Changing a nanobody against a SiaC family protein

The target is a SiaC family regulatory phosphoprotein domain-containing protein from Bacteroidota, and the sequence shown may be just one domain of it. The site is a helical surface that mixes hydrophobic side chains with acidic and basic ones. Nothing here comes from experiment: both the structures and the effects on binding are computed predictions.

Target sequence: MEDLFYEATHSTPGIALNSSTGTIELYGRSIPENAMNVYKPVLNWLDKYSVQPKETTTLNFKIEFFNTSSSKFILQILKKLEELHRQNFEVKVNWFYNDEDILDLAEDYKELVKIPFAFHEAVLK

Starting nanobody: QVQLVESGGGLVQVGGSLRLSCVVSGSVSDILSMGWYRQAPGKRREMVADIRGSGKTNYAGSVKGRFTISRDNAKKTSYLQMNNVKPEDTGVYYCRLLGDGDYWGQGTQVTVSS

This is the structural model for those sequences.
């Protein structure tokens, strides 16, 4: 299956989906007018990847800021990772944050999905 | 089928109080937040308040200190207590539930009279 890469813009996140390493990276800012167009390719990729996933799947979440419309798609991504975890594949979320509001949001997501989170304070440039 | 039904709207005098309720029916698996939005005639819909699953709240600057959002998880209900209302608070108030989906109510009218 193919890897996917979308460069960050001022309002849409950078997205790197690597099937050979089982690594998903999201970075930048997510304030799109149409969040479906941004995140549907990620969700479709995850559906295909999950047919034969790597033993370990890692999400590196480096988004500096995201709006409400992005929030539901972020939850949907995490729910797909939770399904892999239920199937006894290793799953890890590395959530990078640069302010307490983002960390508070990350903790809300951690309470909704039963997968391992690691929180990393970082300068996101 | 998820439905949000608002109630408690109506006419209220400047300086008065009103409590809005939003009841969620149907199956909703995960809730990130419940919130209230409003729209005055000729204006865009704006956020008034929201409350996250953790209980943390966020308010528009124009209502902070006057409005209080709360929720009852067992009844899947959110409340907006509106105190010391002003003419600018007039509008249609919409309940929103955000989770694995994005759901809106039909709205309830609030009219502030002098």
């Amino acid at each position: 299956m193919e890897d996917l890469f979308y460069e960050a813009t001022h309002s849409t996140p950078g997205i790197a989906l690597n099937s050979s390493t089982g690594t998903i990276e999201l970075y930048g800012r997510s304030i799109p007018e149409n969040a479906m167009n941004v995140y549907k390719p990620v969700l479709n990729w995850l559906d295909k990847y999950s047919v034969q996933p790597k033993e370990t799947t890692t999400l590196n979440f480096k988004i500096e800021f995201f709006n409400t419309s992005s929030s539901k798609f972020i939850l949907q991504i995490l729910k797909k990772l939770e399904e892999l975890h239920r199937q006894n594949f290793e799953v890890k979320v590395n959530w990078f944050y640069n302010d307490e509001d983002i960390l508070d949001l990350a903790e809300d997501y951690k309470e909704l999905v039963k997968i391992p989170f690691a929180f990393h304070e970082a300068v996101l440039k | 089928q998820v439905q949000l039904v608002e109630s408690g709207g109506g006419l209220v005098q400047v300086g008065g109080s009103l409590r809005l309720s939003c009841v969620v029916s149907g199956s909703v698996s995960d809730i990130l937040s419940m919130g209230w939005y409003r729209q005055a005639p000729g204006k865009r819909r704006e956020m008034v308040a929201d409350i996250r699953g953790s209980g943390k709240t966020n308010y528009a600057g124009s209502v902070k200190g006057r409005f209080t959002i709360s929720r009852d998880n067992a009844k899947k209900t959110s409340y907006l207590q509106m105190n010391n209302v002003k003419p600018e608070d007039t509008g249609v108030y919409y309940c929103r539930l955000l989770g694995d989906g994005d759901y809106w109510g039909q709205g309830t009218q609030v009219t502030v009279s002098s």

Numbering is sequential along each chain and follows no antibody scheme. In the starting model, the binder's CDR1 loop sets Leu32 against target Ser71, Leu75, Tyr109 and Leu112, while Asp30 pairs with target Lys79. CDR2 faces target Asp104, Leu105 and Asp108, and CDR3 lies along target Thr68, Lys72 and Gln76. Each variant is made from and compared with the parent, the best design so far.

1. What does L32E, in CDR1, do to the starting design? Result: Predicted affinity is much lower. Binder Leu32 rests among target Ser71, Leu75, Tyr109 and Leu112, whereas the glutamate variant yields no reliable model of the complex. Burying a charge in this largely hydrophobic patch probably costs too much.

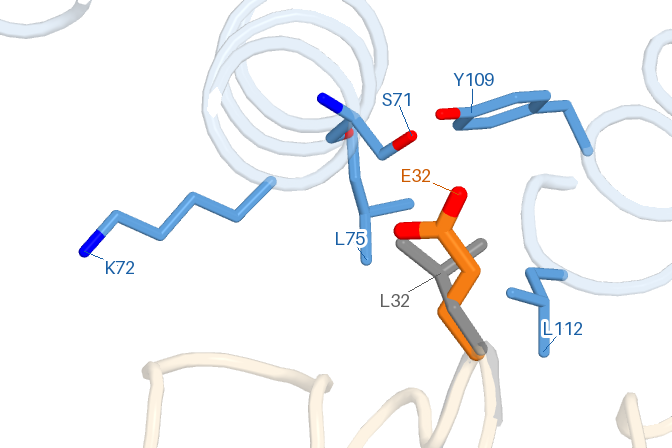
L32E is laid onto the parent's pose near target Ser71, Leu75, Tyr109 and Leu112, with the old side chain gray, the new one orange and target residues blue. Throughout, dashed lines are the polar contacts of just the one model drawn; some don't hold up in repeat predictions, and the text doesn't count them.

2. How does L32T/R96F/D102E, spanning CDR1 and CDR3, compare? Result: The combination is predicted to impair binding severely. In the parent, binder Leu32 occupies the hydrophobic patch, Arg96 lies against target Thr68 and Asp102 against target Lys72. The variant cannot be placed with confidence. A smaller, more polar threonine may fill the patch poorly, but any of the changes could be responsible.

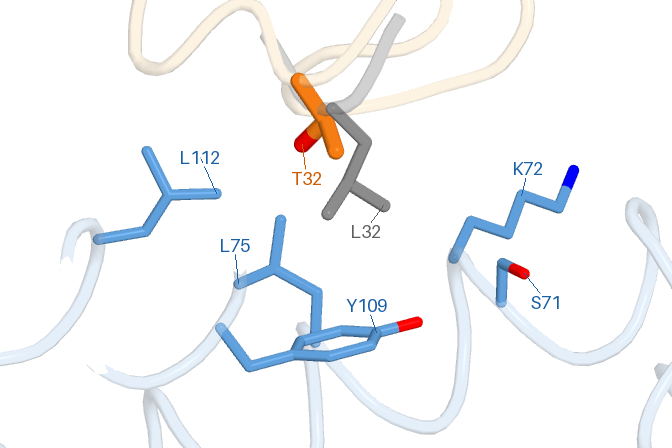
L32T is laid onto the parent's pose beside target Ser71, Leu75, Tyr109 and Leu112.

3. What follows from G99F in CDR3? Result: This variant is expected to be a far weaker binder. Binder Gly99 only grazes target Lys72 and Leu75, and with phenylalanine there is no dependable pose. The loop may run too close to the target to admit an aromatic ring.

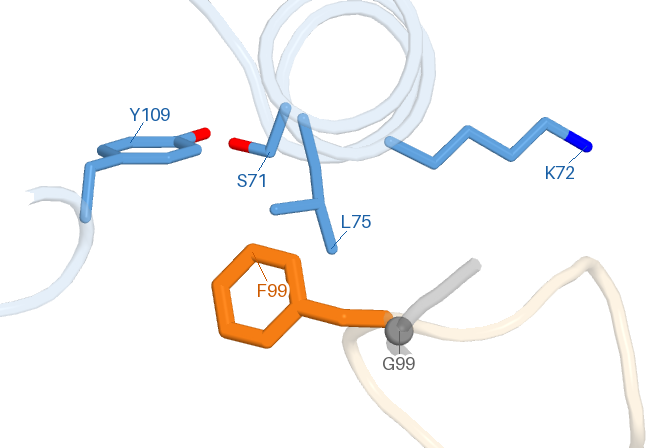
G99F is overlaid on the parent's pose with target Ser71, Lys72, Leu75 and Tyr109.

4. And G99P, at the same position? Result: Proline is predicted to diminish binding sharply. The light contact of binder Gly99 with target Lys72 and Leu75 again gives way to an uncertain placement. Proline restricts the backbone and removes its amide hydrogen, which may distort the loop. Gly99 stays.

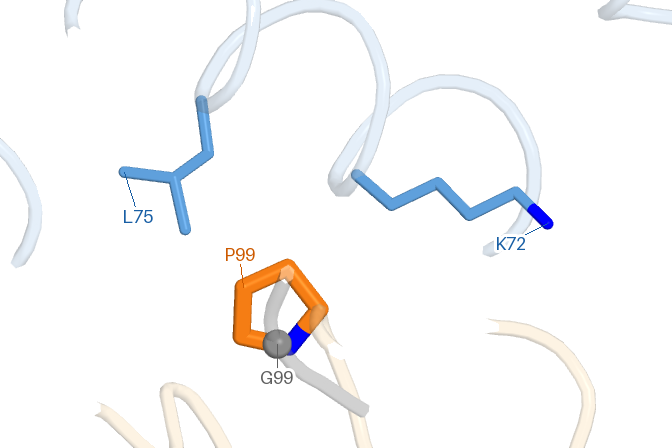
G99P is overlaid on the parent's pose next to target Lys72 and Leu75.

5. What is the effect of S54R in CDR2? Result: It is predicted to boost binding greatly. Binder Ser54 offers a hydrogen bond to target Asp108. Arginine forms salt bridges with target Asp104, Glu107 and Asp108, hydrogen-bonds to the Asp104 backbone and lies along Glu107, Asp108 and Glu111. Binder Lys56 also gains a salt bridge with target Asp101. A long, positive side chain appears well matched to this acidic stretch, and the variant becomes the parent.

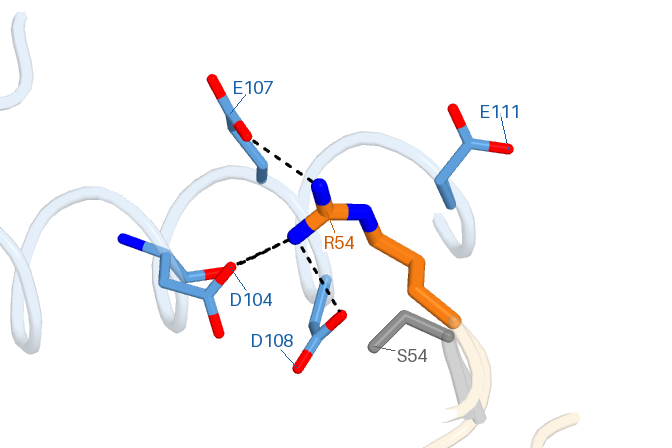
S54R is shown with target Asp104, Glu107, Asp108 and Glu111.

6. How does the new parent respond to L98W in CDR3? Result: Predicted affinity is far lower. Binder Leu98 only brushes target Thr68, Ser71 and Lys72, and tryptophan presses more closely on Thr68 and Ser71. However, binder Leu32 loses target Ser71 and Leu75 and meets Asp108, while binder Asp100 loses its backbone hydrogen bond to target Gln76. The large ring seems to gain local contact by displacing the rest of the interface.

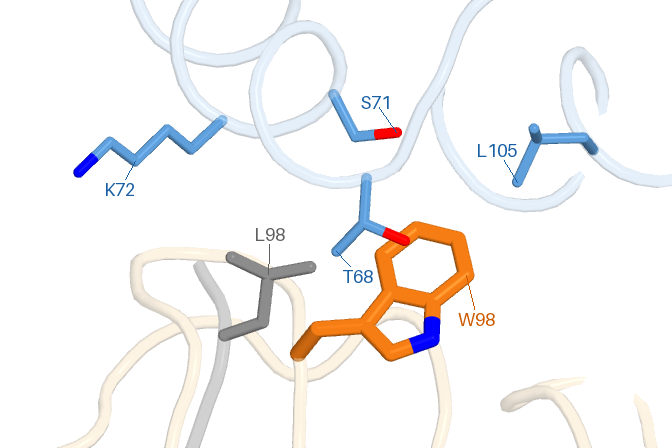
L98W is shown with target Thr68, Ser71, Lys72 and Leu105.

7. What happens with L32F/K56R/D100F, one change in each CDR? Result: The variant is expected to be a much weaker binder. In the parent, binder Leu32 sits in the hydrophobic patch, Lys56 pairs with target Asp101 and Asp104, and Asp100 contacts target Leu75 and Gln76. No trustworthy complex emerges for the variant. Either new ring could crowd the interface, but this comparison cannot separate the changes.

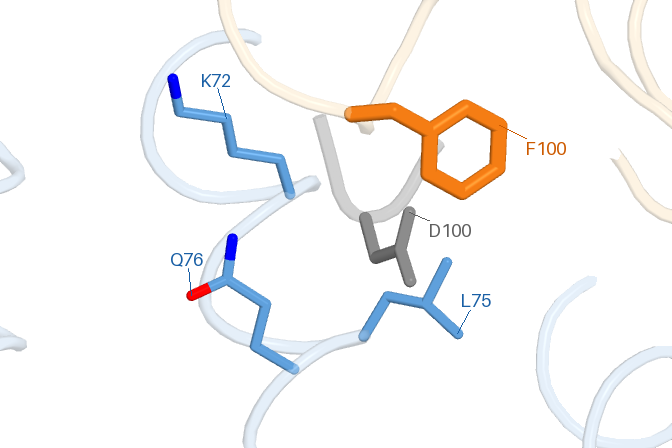
D100F is laid onto the parent's pose near target Lys72, Leu75 and Gln76.

8. Where does R52S, in CDR2, leave the design? Result: It is predicted to impair binding heavily. Binder Arg52 forms salt bridges with target Asp104 and Asp108 and leans on Leu105 and Asp108. With serine, the binding arrangement becomes uncertain. Serine has neither the reach nor the charge of arginine, and either loss may matter.

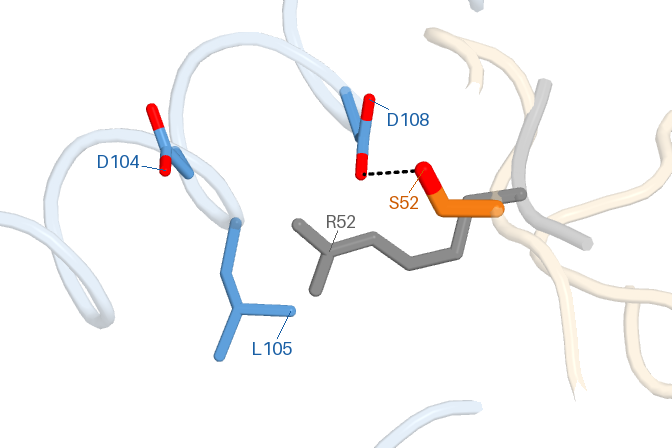
R52S is shown with target Asp104, Leu105 and Asp108.

9. How does R52T/G99A/D100L, across CDR2 and CDR3, fare? Result: Predicted affinity is lower. Binder Thr52 hydrogen-bonds to target Asp108 but gives up arginine's salt bridges and its contact with Leu105. Ala99, like glycine, just skims target Lys72 and Leu75. Leu100 keeps the Leu75 contact and the backbone hydrogen bond to target Gln76, and adds packing against Gln76. The shortened residue 52 is a plausible cause, though this variant alone cannot establish that. The parent still carries only S54R.

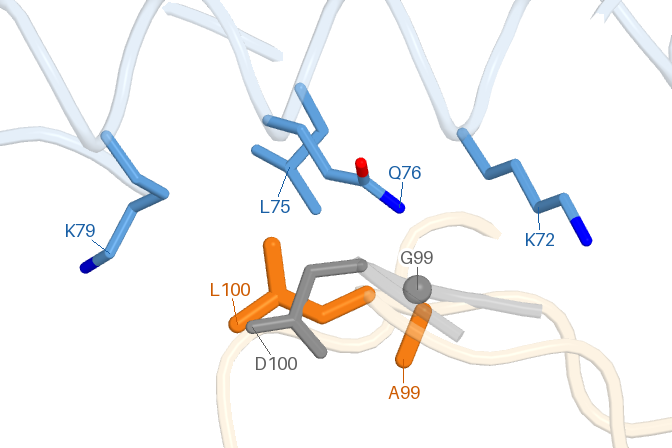
D100L and G99A are shown with target Lys72, Leu75, Gln76 and Lys79.

10. What does D100L do by itself? Result: It is predicted to improve binding. Binder Asp100 touches target Leu75 and hydrogen-bonds to Gln76 through its backbone. Leucine preserves both and also rests against Gln76 and Lys79. A nonpolar side chain probably suits Leu75 and the hydrocarbon portions of its neighbours better than a carboxylate does. D100L joins S54R in the parent.

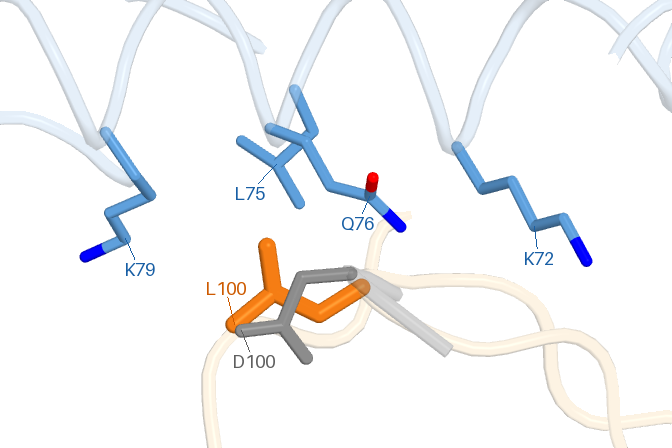
D100L is shown with target Lys72, Leu75, Gln76 and Lys79.

11. What comes of I31V in CDR1? Result: Removing this one methylene group is predicted to diminish binding drastically. Binder Ile31 has only marginal contact with target Leu112, yet the valine variant has no convincing pose. The contacts do not explain so large an effect; Ile31 may help shape the loop that presents Leu32.

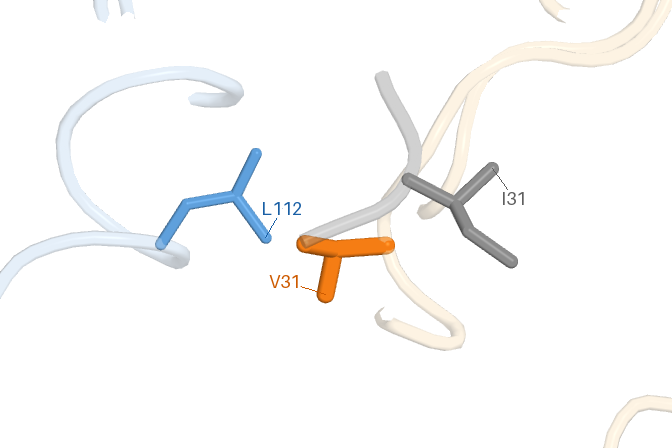
I31V is overlaid on the parent's pose beside target Leu112.

12. How does G99A behave in this parent? Result: Predicted affinity is about the same. Binder Ala99 remains at the edge of contact with target Lys72 and Leu75, while binder Asp30 picks up target Leu112 and Asp102 picks up Lys72. A methyl group apparently fits where phenylalanine and proline do not, but the parent keeps glycine. This design differs from variant 9 only at position 52, which points to R52T as the cause of that loss.

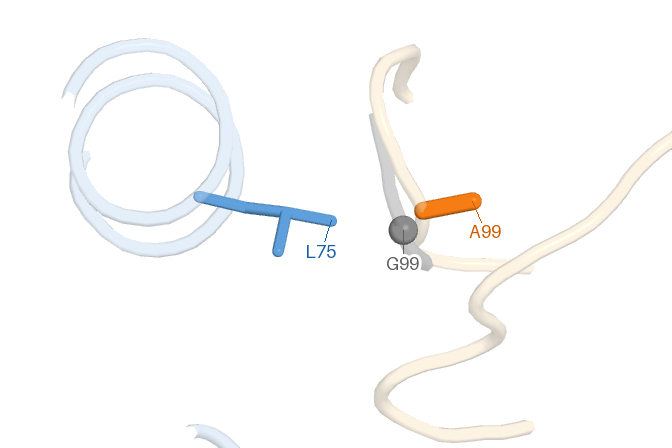
G99A is shown next to target Leu75.

13. What does G53L/L98I/G99A, in CDR2 and CDR3, bring? Result: The variant is expected to be a stronger binder. Binder Gly53 has no consistent target contact, whereas leucine lies against target Asp108, Glu111 and Leu112. Ile98 keeps leucine's contact with target Thr68 and adds Lys72. Ala99 stays marginal, and the Asp30 and Asp102 contacts of variant 12 return. Binder Arg52 trades target Asp108 for a salt bridge with Asp101, and Arg96 loses a hydrogen bond to target Thr68. Since G99A alone is neutral, added packing at 53, 98 or both is the likely source of the gain. All three changes enter the parent.

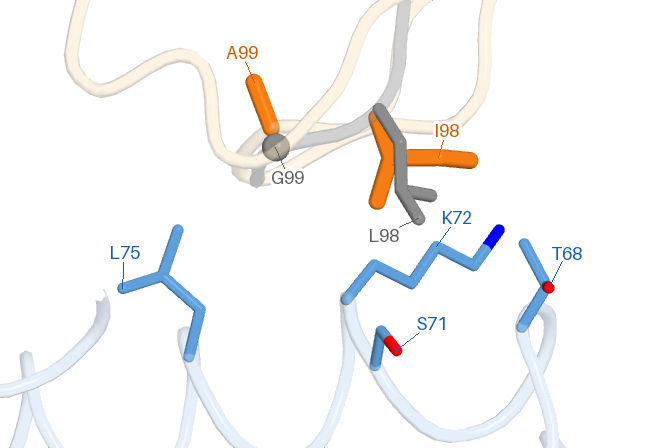
L98I and G99A are shown with target Thr68, Ser71, Lys72 and Leu75.

14. What is the effect of G101Y in CDR3? Result: It is predicted to impair binding. Binder Gly101 grazes target Lys72, and tyrosine merely grazes Lys72 and Gln76. These contacts do not account for the decline, though the loop may prefer glycine's backbone freedom. The parent is kept.

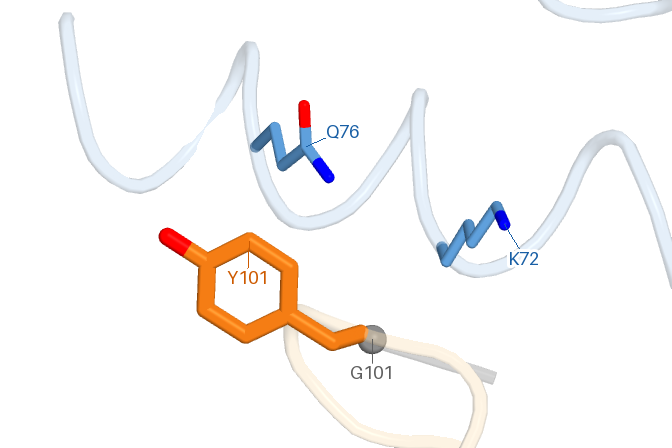
G101Y is shown with target Lys72 and Gln76.

15. How does R52K, in CDR2, compare with the parent? Result: Predicted affinity is essentially unchanged. Binder Lys52 keeps arginine's contact with target Leu105 but lacks its salt bridges to Asp101 and Asp104. Those particular pairings therefore seem dispensable here. Taken with the serine and threonine variants, this suggests that reaching Leu105, perhaps along with a positive charge near the acidic surface, is what counts. Arg52 is retained.

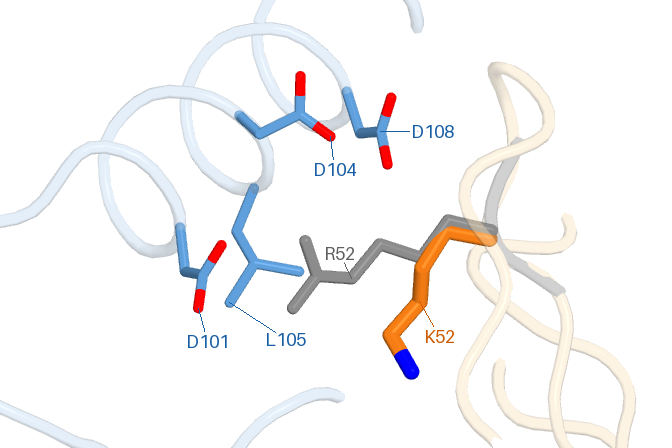
R52K is shown with target Asp101, Asp104, Leu105 and Asp108.

16. What does K56R, in CDR2, do alone? Result: It is predicted to leave binding much as it is. Binder Lys56 pairs with target Asp101 and lies against Asp104. Arginine does the same, packs closer to Asp101 and adds a hydrogen bond to the backbone of target Glu100, with no evident benefit. Either basic residue seems to serve, which makes K56R a less likely culprit in variant 7, although the parent differs. Lys56 stays.

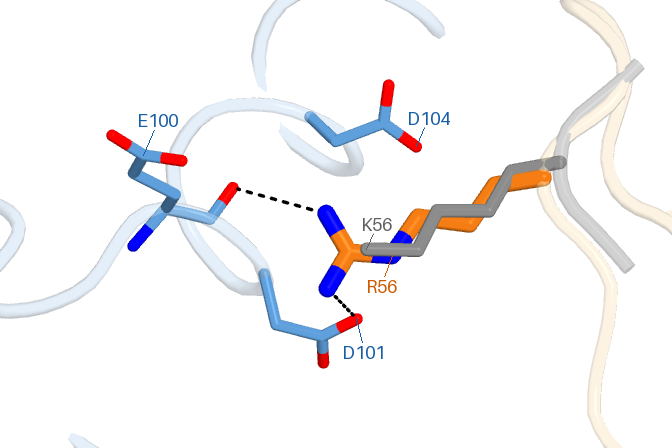
K56R is shown with target Glu100, Asp101 and Asp104.

The best design overall is variant 13, which carries G53L/S54R/L98I/G99A/D100L. Its interface is modelled with confidence, and its predicted affinity is much higher than that of the starting nanobody.

Final nanobody: QVQLVESGGGLVQVGGSLRLSCVVSGSVSDILSMGWYRQAPGKRREMVADIRLRGKTNYAGSVKGRFTISRDNAKKTSYLQMNNVKPEDTGVYYCRLIALGDYWGQGTQVTVSS

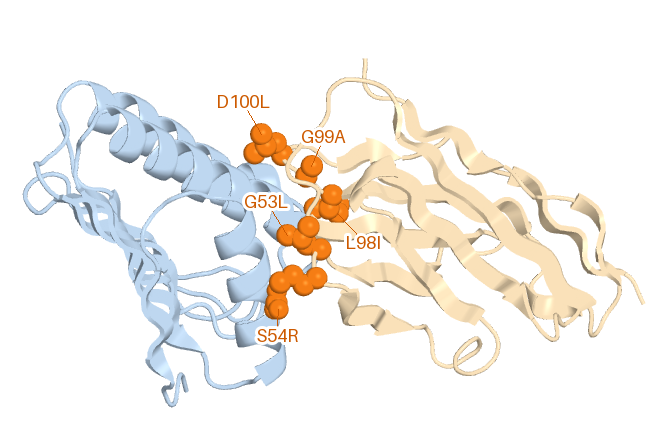
The whole final complex shows the target in pale blue and the binder in pale orange, with side chains that differ from the start as orange spheres.

Against this target, the predictions favor aliphatic side chains on the hydrophobic surface and long, basic ones along the acidic stretch. Binder Leu32 covers the patch around target Leu75, Tyr109 and Leu112, flanked by Ile31 and by Asp30, which pairs with target Lys79. Leucine is preferred to aspartate at binder position 100, beside target Leu75, Gln76 and Lys79. Arg54, facing target Asp104, Glu107 and Asp108, gives the largest predicted gain, and binder positions 52 and 56 accept either arginine or lysine. Leu53 and Ile98 are favored as a pair, with their separate contributions unresolved.

The predictions argue against a negative charge at binder position 32, valine at 31, short polar residues at 52, tryptophan at 98 and tyrosine at 101. At position 99, glycine or alanine is tolerated, while phenylalanine and proline are best avoided.